# Reshaping a minibinder, side chain by side chain

Our target was the C4-type zinc ribbon domain-containing protein from Nitrospirota.

Target sequence: MNEQLQLLIDLQKLDTLILSSRMRIDAIPAALSSHEAPLRNAEAAFESQRQTYAALEKRKKDKESEIEELREKAKKLKQRTSEIKNNKEYQAHLKEIEKIERDLKTADDALFSLMESLEESSRLLTEETARIAEERVKVEAVRKDLEREVLQREQELKGHKEQRKKLVSRIEGDLYTLYMNIMKASRGLAVVEAKNEVCQGCNLHIPPQMFVEIKANNEIVECPQCRRILYYVKPEAEAPDTTGTVGE

Starting binder: DTIESLIEQIEDAIETLAQLEERLERLRKNGSSPQEIRRVKRLRQAVEDRLKAAIKQLREAEQ

This is the structural model for those sequences.
């Protein structure tokens, strides 16, 4: 195995680990935000219901004021009933009493409906408060786990980046430049195995004569299709068979 | 006598309605159960129906 080729193989393995860890760290904020959505939705539902409750309470207060005014008018009107001696005035007075009683009944029925609506709204607010508490527990558990993962992966990245500096110092400058150009072009996979005359990076066939050169692992050979650096790994199944019967 | 009896019925109904309105006010302010409020509202309706009937009879008796 060419020493420079082996260093590039080792660098690719290390860069695969670095890229995987960076991709996971970069994805964690979105993962956390996704887990936070049910809590945000529960909080929005609570706030909407709280505004409904406040509106109903204002309507109840307004209706209570209306009823108090009507009750005072009705009290004064009813107190005058025994003072009226004229039949026409008495009939007109009774008509006024009938009207104020209808108005009181209508207002009281509306107030009763508002009180029922307030009771239902209060029950819903209680349920939504419990839902928020439940969702907060879930989000906090996820947040702690993800924060721990970020710290762990950042520590691993720091160690891998120090290893990378050591590897790169041993790689010839021209080869490192070639490696980095392929890394950019191939989205992070520059050094791949050639297996069964197939480039494991692009899955296209390698010319048989070129595959013989790759199997020697003596020179830096690029895939003619994707330009990736190729190496060969001797299969374990080709090890000598001690019995000789199925050593194929 | 018939007229005077109807006037007494009307005035009794008016007084009873005033008492029931006061009772409903107390029940609302005290946060009483919906069942209790509905019961008193039913009593008010019955007295109001009696008042309407007595007023109608008084009008007919004076024609």
């Amino acid at each position: 195995m060419n020493e420079q080729l082996q260093l590039l193989i080792d660098l690719q393995k290390l860069d695969t680990l670095i890229l995987s860890s960076r991709m996971r760290i970069d994805a964690i904020p979105a993962a956390l935000s996704s887990h936070e959505a049910p809590l945000r939705n529960a909080e929005a539902a609570f706030e909407s219901q709280r505004q409904t409750y406040a509106a109903l309470e204002k309507r109840k207060k307004d209706k209570e004021s209306e009823i108090e005014e009507l009750r005072e008018k009705a009290k004064k009107l009813k107190q005058r009933t025994s003072e009226i001696k004229n039949n026409k005035e008495y009939q007109a007075h009774l008509k006024e009493i009938e009207k104020i009683e209808r108005d009181l009944k209508t207002a009281d029925d509306a107030l009763f409906s508002l009180m029922e609506s307030l009771e239902e709204s209060s029950r819903l607010l209680t349920e939504e408060t419990a839902r928020i508490a439940e969702e907060r527990v879930k989000v906090e558990a996820v947040r702690k786990d993800l924060e721990r993962e970020v710290l762990q992966r950042e520590q691993e990245l720091k160690g891998h980046k120090e290893q990378r500096k050591k590897l790169v110092s041993r790689i010839e400058g021209d080869l490192y430049t070639l490696y980095m150009n392929i890394m950019k072009a191939s989205r992070g996979l520059a050094v791949v195995e050639a297996k069964n005359e197939v480039c494991q990076g692009c899955n296209l066939h390698i010319p048989p004569q070129m595959f013989v050169e790759i199997k020697a692992n003596n020179e830096i050979v690029e895939c003619p299709q994707c330009r990736r650096i190729l190496y060969y790994v001797k299969p374990e199944a080709e090890a000598p068979d001690t019995t000789g019967t199925v050593g194929e | 006598d018939t007229i005077e009896s109807l006037i007494e019925q009307i005035e009794d109904a008016i007084e009873t309605l005033a008492q029931l309105e006061e009772r409903l006010e107390r029940l609302r302010k005290n946060g009483s159960s919906p069942q209790e409020i509905r019961r008193v509202k039913r009593l008010r309706q019955a007295v109001e129906d009696r008042l309407k009937a007595a007023i109608k009879q008084l009008r007919e008796a004076e024609q």

Nothing here was measured; every structure and outcome was predicted.

## 1. E62M

Let's begin on the binder's second helix, where E62 hydrogen-bonded to target Q91. One would expect the E62M candidate to bind more weakly than the starting design, our first running best. It had no reliable pose, so blaming a lost hydrogen bond would be a guess.

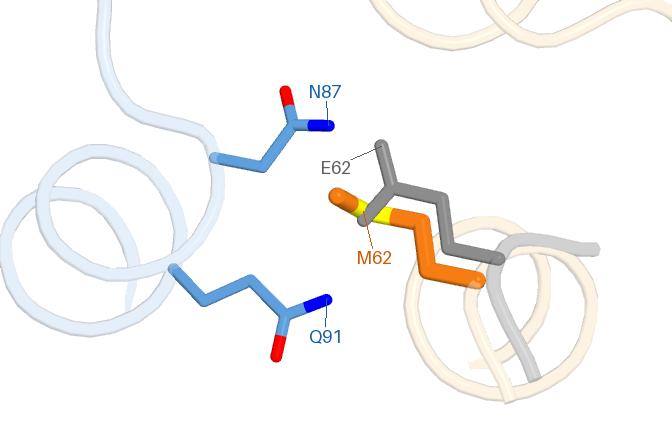
E62M beside target N87 and Q91, with the old side chain gray, the new one orange and target residues blue. Throughout, dashed lines are the polar contacts of just the one model drawn; the text goes by what most predictions agree on, which may be fewer bonds.

## 2. K29R and E62M

Next, E62M came with K29R, at a first-helix position with no steady target contact. In silico, affinity declined relative to the running best. Again the placement was uncertain; the arginine apparently offered no rescue.

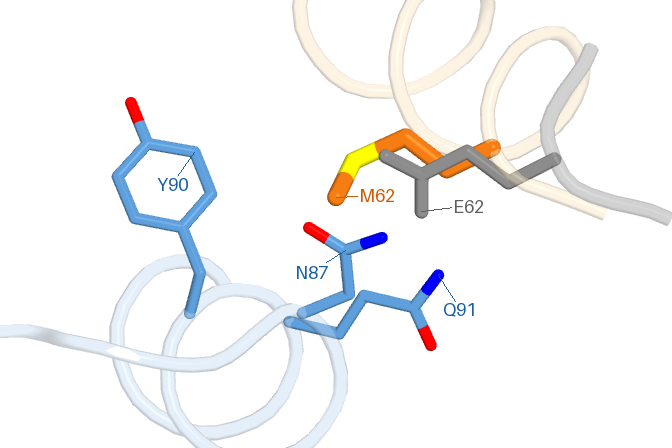
E62M beside target N87, Y90 and Q91.

## 3. I14E and K41W

Binder I14 rested against target K78 and I97, while K41 formed salt bridges with target D108 and D109. For I14E with K41W, the model expected binding to fall. No clear pose emerged, but burying a charge or removing salt bridges could each have been costly.

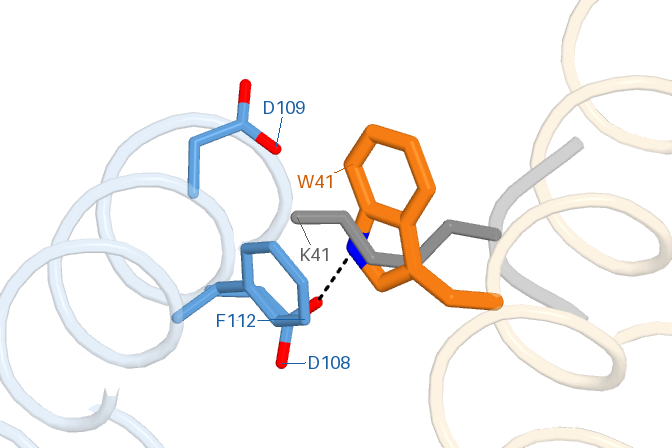
K41W beside target D108, D109 and F112.

## 4. R44H and E62M

Now E62M returned with R44H. On the second helix, R44 had leaned on target K105 and D108 and formed salt bridges with D108 and D109. One would expect this candidate to bind far more tightly, and it became the running best.

H44 hydrogen-bonded to target E101, and M62 packed against target N87 and Q91. Elsewhere, binder E21 gained a salt bridge to target K78, and binder R59 lost its hydrogen bond to Q91. Since E62M alone had fared worse, the compact histidine probably made the difference, though it may have needed the methionine.

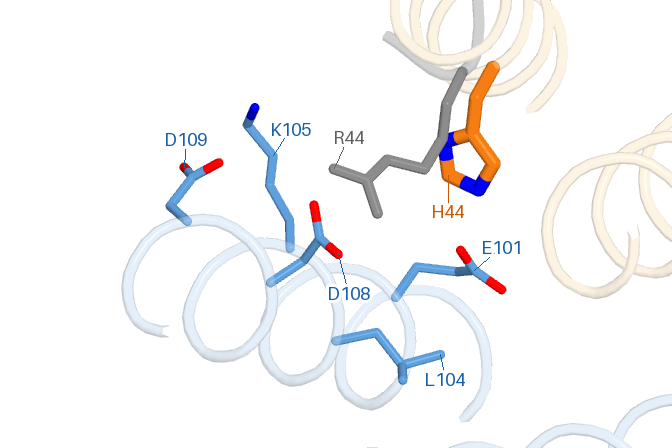
R44H beside target E101, L104, K105, D108 and D109.

## 5. L17F

On the first helix, L17 lay against target E101. In silico, the L17F candidate's affinity declined sharply. It could not be placed reliably; perhaps the ring did not fit this arrangement of the interface.

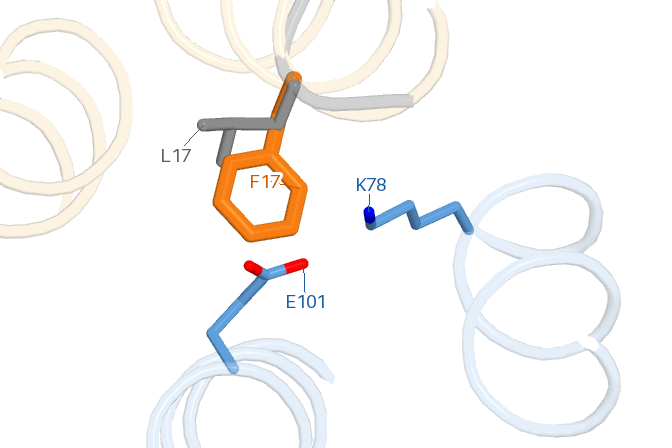
L17F laid onto the earlier pose, beside target K78 and E101.

## 6. L17P, R28K and K41R

Here L17 changed along with two basic binder residues. R28 and K41 both paired with target D108, and R28 also touched L111 and sat near R71. For L17P, R28K and K41R together, the model expected binding to fall steeply. Without a dependable pose, helix-breaking proline was the natural suspect, though unproven.

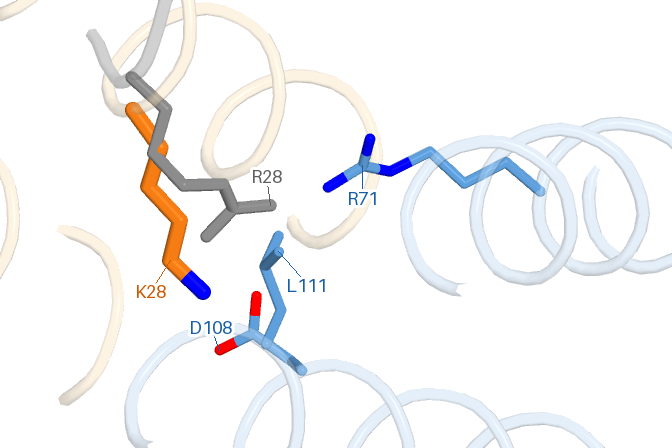
R28K laid onto the earlier pose, beside target R71, D108 and L111.

## 7. E11S and R28W

Binder E11 touched target T81 and hydrogen-bonded to Y90, while R28 had its bridge to target D108. One would expect E11S with R28W to bind far more weakly than the running best. The pose was unresolved, and losing either polar contact might have mattered.

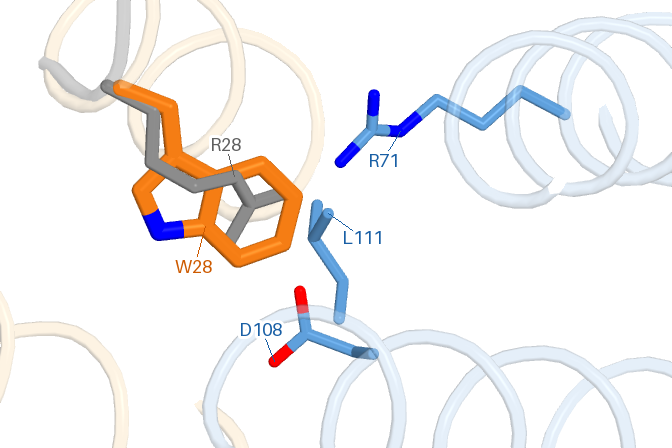
R28W laid onto the earlier pose, beside target R71, D108 and L111.

## 8. L17K, E48Q and L58V

Two mutations flanked target E101, which binder L17 touched and binder E48 approached with a like charge. The third shortened L58, which rested on target Y90. In silico, affinity dropped sharply. No convincing complex formed; lost leucine packing may have outweighed any better charge matching.

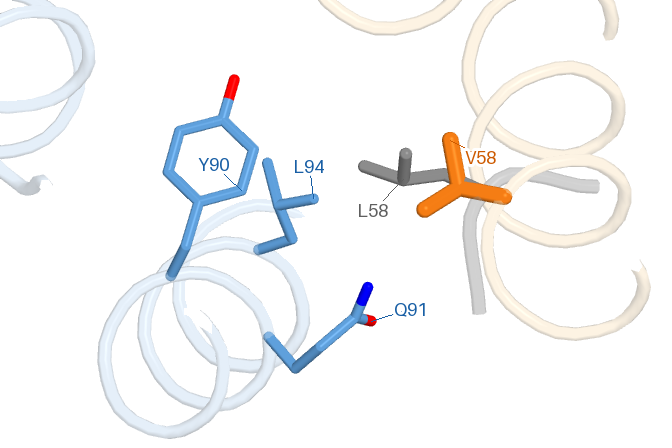
L58V laid onto the earlier pose, beside target Y90, Q91 and L94.

## 9. I10V and K52A

Binder I10 packed against target L94, and K52 only grazed target E98. For I10V with K52A, the model expected binding to hold, and the running best stayed. Valine still reached L94 and alanine still grazed E98, which probably explained the tolerance, although binder E25 lost its contacts with target R71.

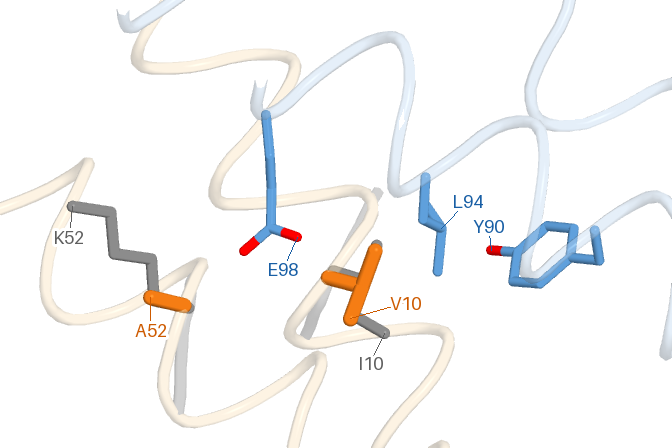
I10V and K52A beside target Y90, L94 and E98.

## 10. E21T

Consider binder E21, which paired with target K78 but also sat near the target's negative E101. One would expect the E21T candidate to bind far more weakly. Its placement was uncertain, but the salt bridge may have been worth more than relief from repulsion.

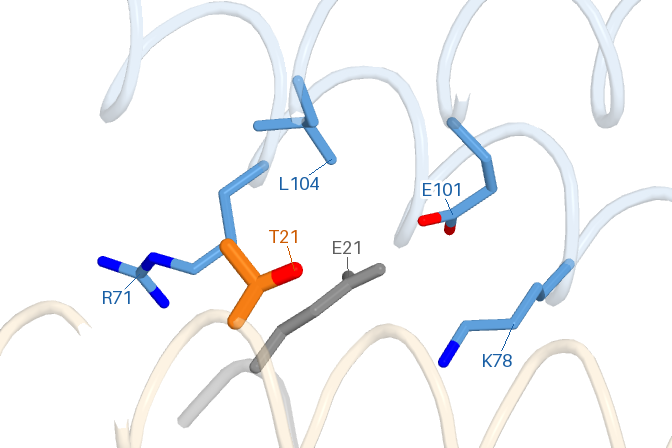
E21T beside target R71, K78, E101 and L104.

## 11. L17V, I55V and L58K

Three hydrophobic binder residues changed: L17 against target E101, I55 against L94 and E98, and L58 against Y90. In silico, affinity fell far below the running best. There was no trustworthy pose, though smaller side chains and an added charge plausibly eroded the packing.

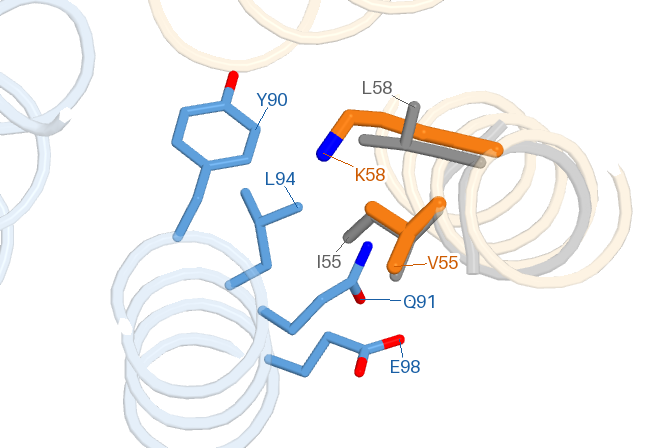
I55V and L58K laid onto the earlier pose, beside target Y90, Q91, L94 and E98.

## 12. I7R

Early in the first helix, I7 just brushed target Y90. For I7R, the model expected binding to rise, and the mutation was carried forward.

The arginine packed against Y90 and hydrogen-bonded to the backbone of target I84, suggesting that its reach and polar tip helped. Binder E11 also gained contact with target S82, while L17 slipped away from target E101.

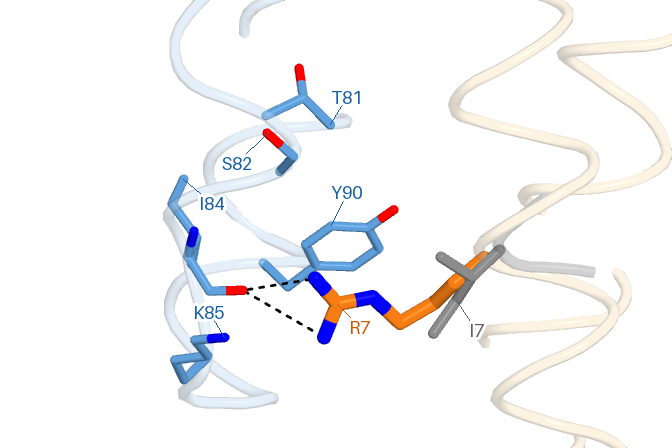
I7R beside target T81, S82, I84, K85 and Y90.

## 13. L17F, P34L and E48L

By now binder L17 only skimmed target K78 and E101. On the second helix, P34 had no steady partner, and E48 still sat near E101. One would expect L17F, P34L and E48L together to bind more tightly, and this candidate became the running best.

The pose shifted. F17 met target E101 and L104, L34 covered target F112, M115, E116 and E119, and L48 lay along target E101, R102 and K105. Binder I14 gained packing with target I97, and E21 paired with target R71 while nearing D108. Binder R7 lost its backbone hydrogen bond, and E11 left target T81 and S82.

Broader packing and the removal of E48's charge probably helped, but no single mutation could claim the credit. Remember that L17F alone had fared far worse in an earlier design: context seemed to matter.

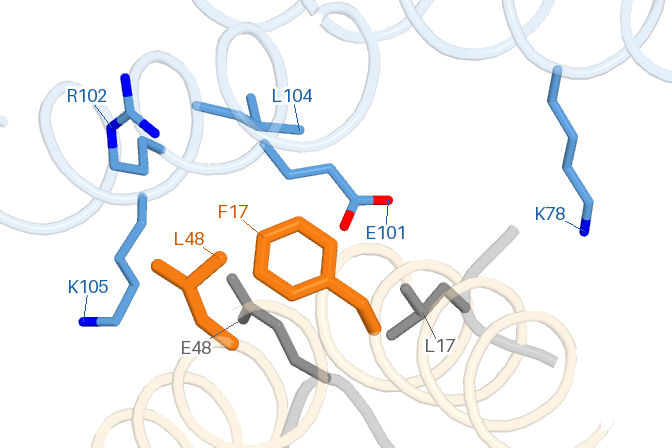
E48L and L17F beside target K78, E101, R102, L104 and K105.

## 14. A18D, Q19A and E25V

Back on the first helix, A18 and Q19 lacked steady contacts, while E25 paired with target R71. In silico, this candidate's affinity was on par with the running best, which stayed.

D18 bridged to target K78 but approached E101, A19 remained free, and V25 rested on R71. Binder K41 and K52 gained packing, while E21 lost its bridge to R71. Gains and losses presumably cancelled.

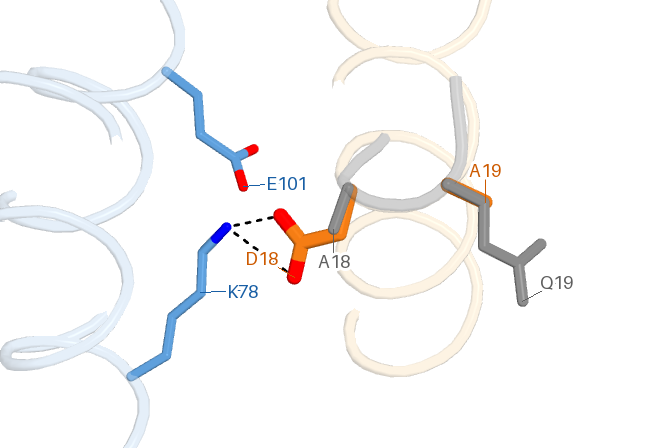
A18D and Q19A, with target K78 and E101.

## 15. R59E

Late in the second helix, R59 leaned on target Q91. For R59E, the model expected binding to hold, so it was not kept. The glutamate found a salt bridge with target K95, apparently an even trade.

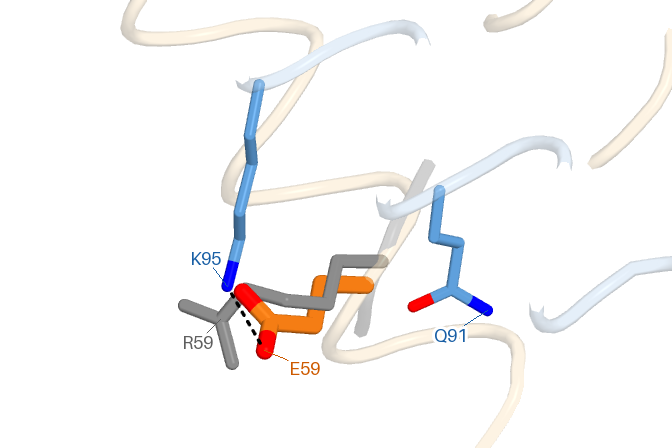
R59E beside target Q91 and K95.

## 16. R59Y

What about tyrosine in place of that same arginine against target Q91? One would expect the R59Y candidate to bind far more weakly. No settled pose explained why; with either charge tolerated, the rigid ring was a possible culprit.

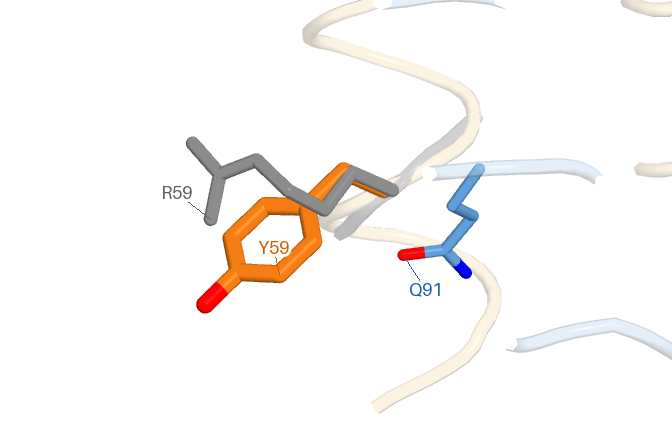
R59Y laid onto the earlier pose, beside target Q91.

## 17. E22D, Q45G and R59E

Here R59E joined E22D and Q45G. Binder E22 had no steady contact, and Q45 touched target K105. In silico, affinity matched the running best, which was retained.

D22 paired with target R71, and E59 paired with target K95 while touching Q91. Those bridges may have offset G45 scarcely reaching K105 and binder E25 nearing target E68.

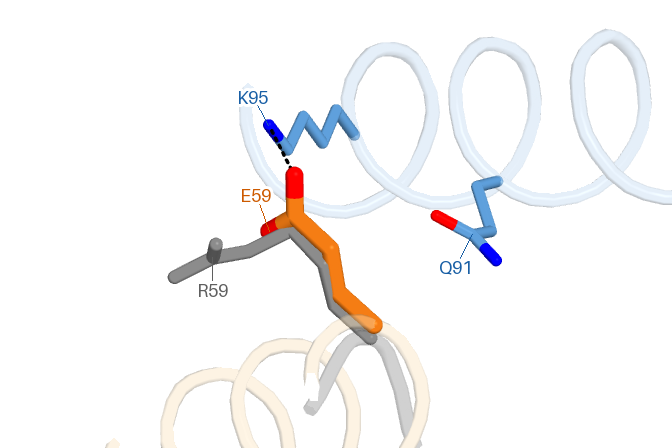
R59E beside target Q91 and K95.

## What this target wants from a binder

The overall best was candidate 13, carrying I7R, L17F, P34L, R44H, E48L and E62M. It had a confidently modelled interface and was predicted to bind far more tightly than the start.

Final binder: DTIESLREQIEDAIETFAQLEERLERLRKNGSSLQEIRRVKRLHQAVLDRLKAAIKQLREAMQ

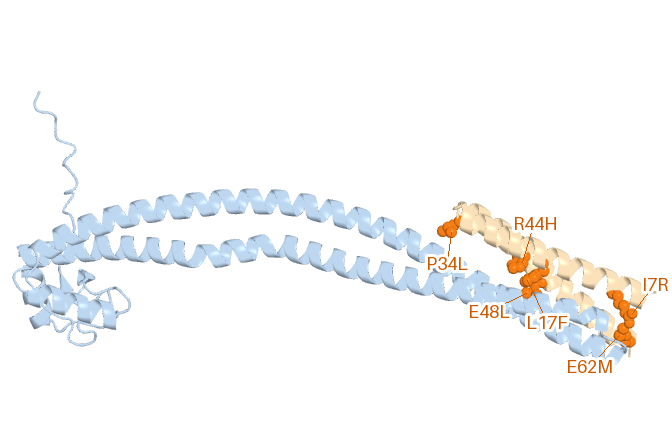
The final complex, with the target pale blue, the binder pale orange and side chains that differ from the start as orange spheres.

So what did the predictions favor? First, hydrophobic side chains along both helices. Binder I10, I14, I55 and L58 covered target Y90, L94 and I97, while binder L34 and I37 met target F112. Between them, F17 and L48 packed around target E101, a reminder that charged residues offer carbon surfaces too.

Second, they favored matched charges: acidic binder residues at 21 and 25 facing target R71, and basic ones at 28, 38 and 41 facing D108, E116 and D109. They also preferred arginine at 7 against target Y90, and histidine at 44 together with methionine at 62.

They disfavored threonine at 21, tyrosine at 59, and L17F or E62M made alone. Proline at 17, tryptophan at 28 or 41, and charge at 14 or 58 also looked worth avoiding, though each was seen only alongside other mutations.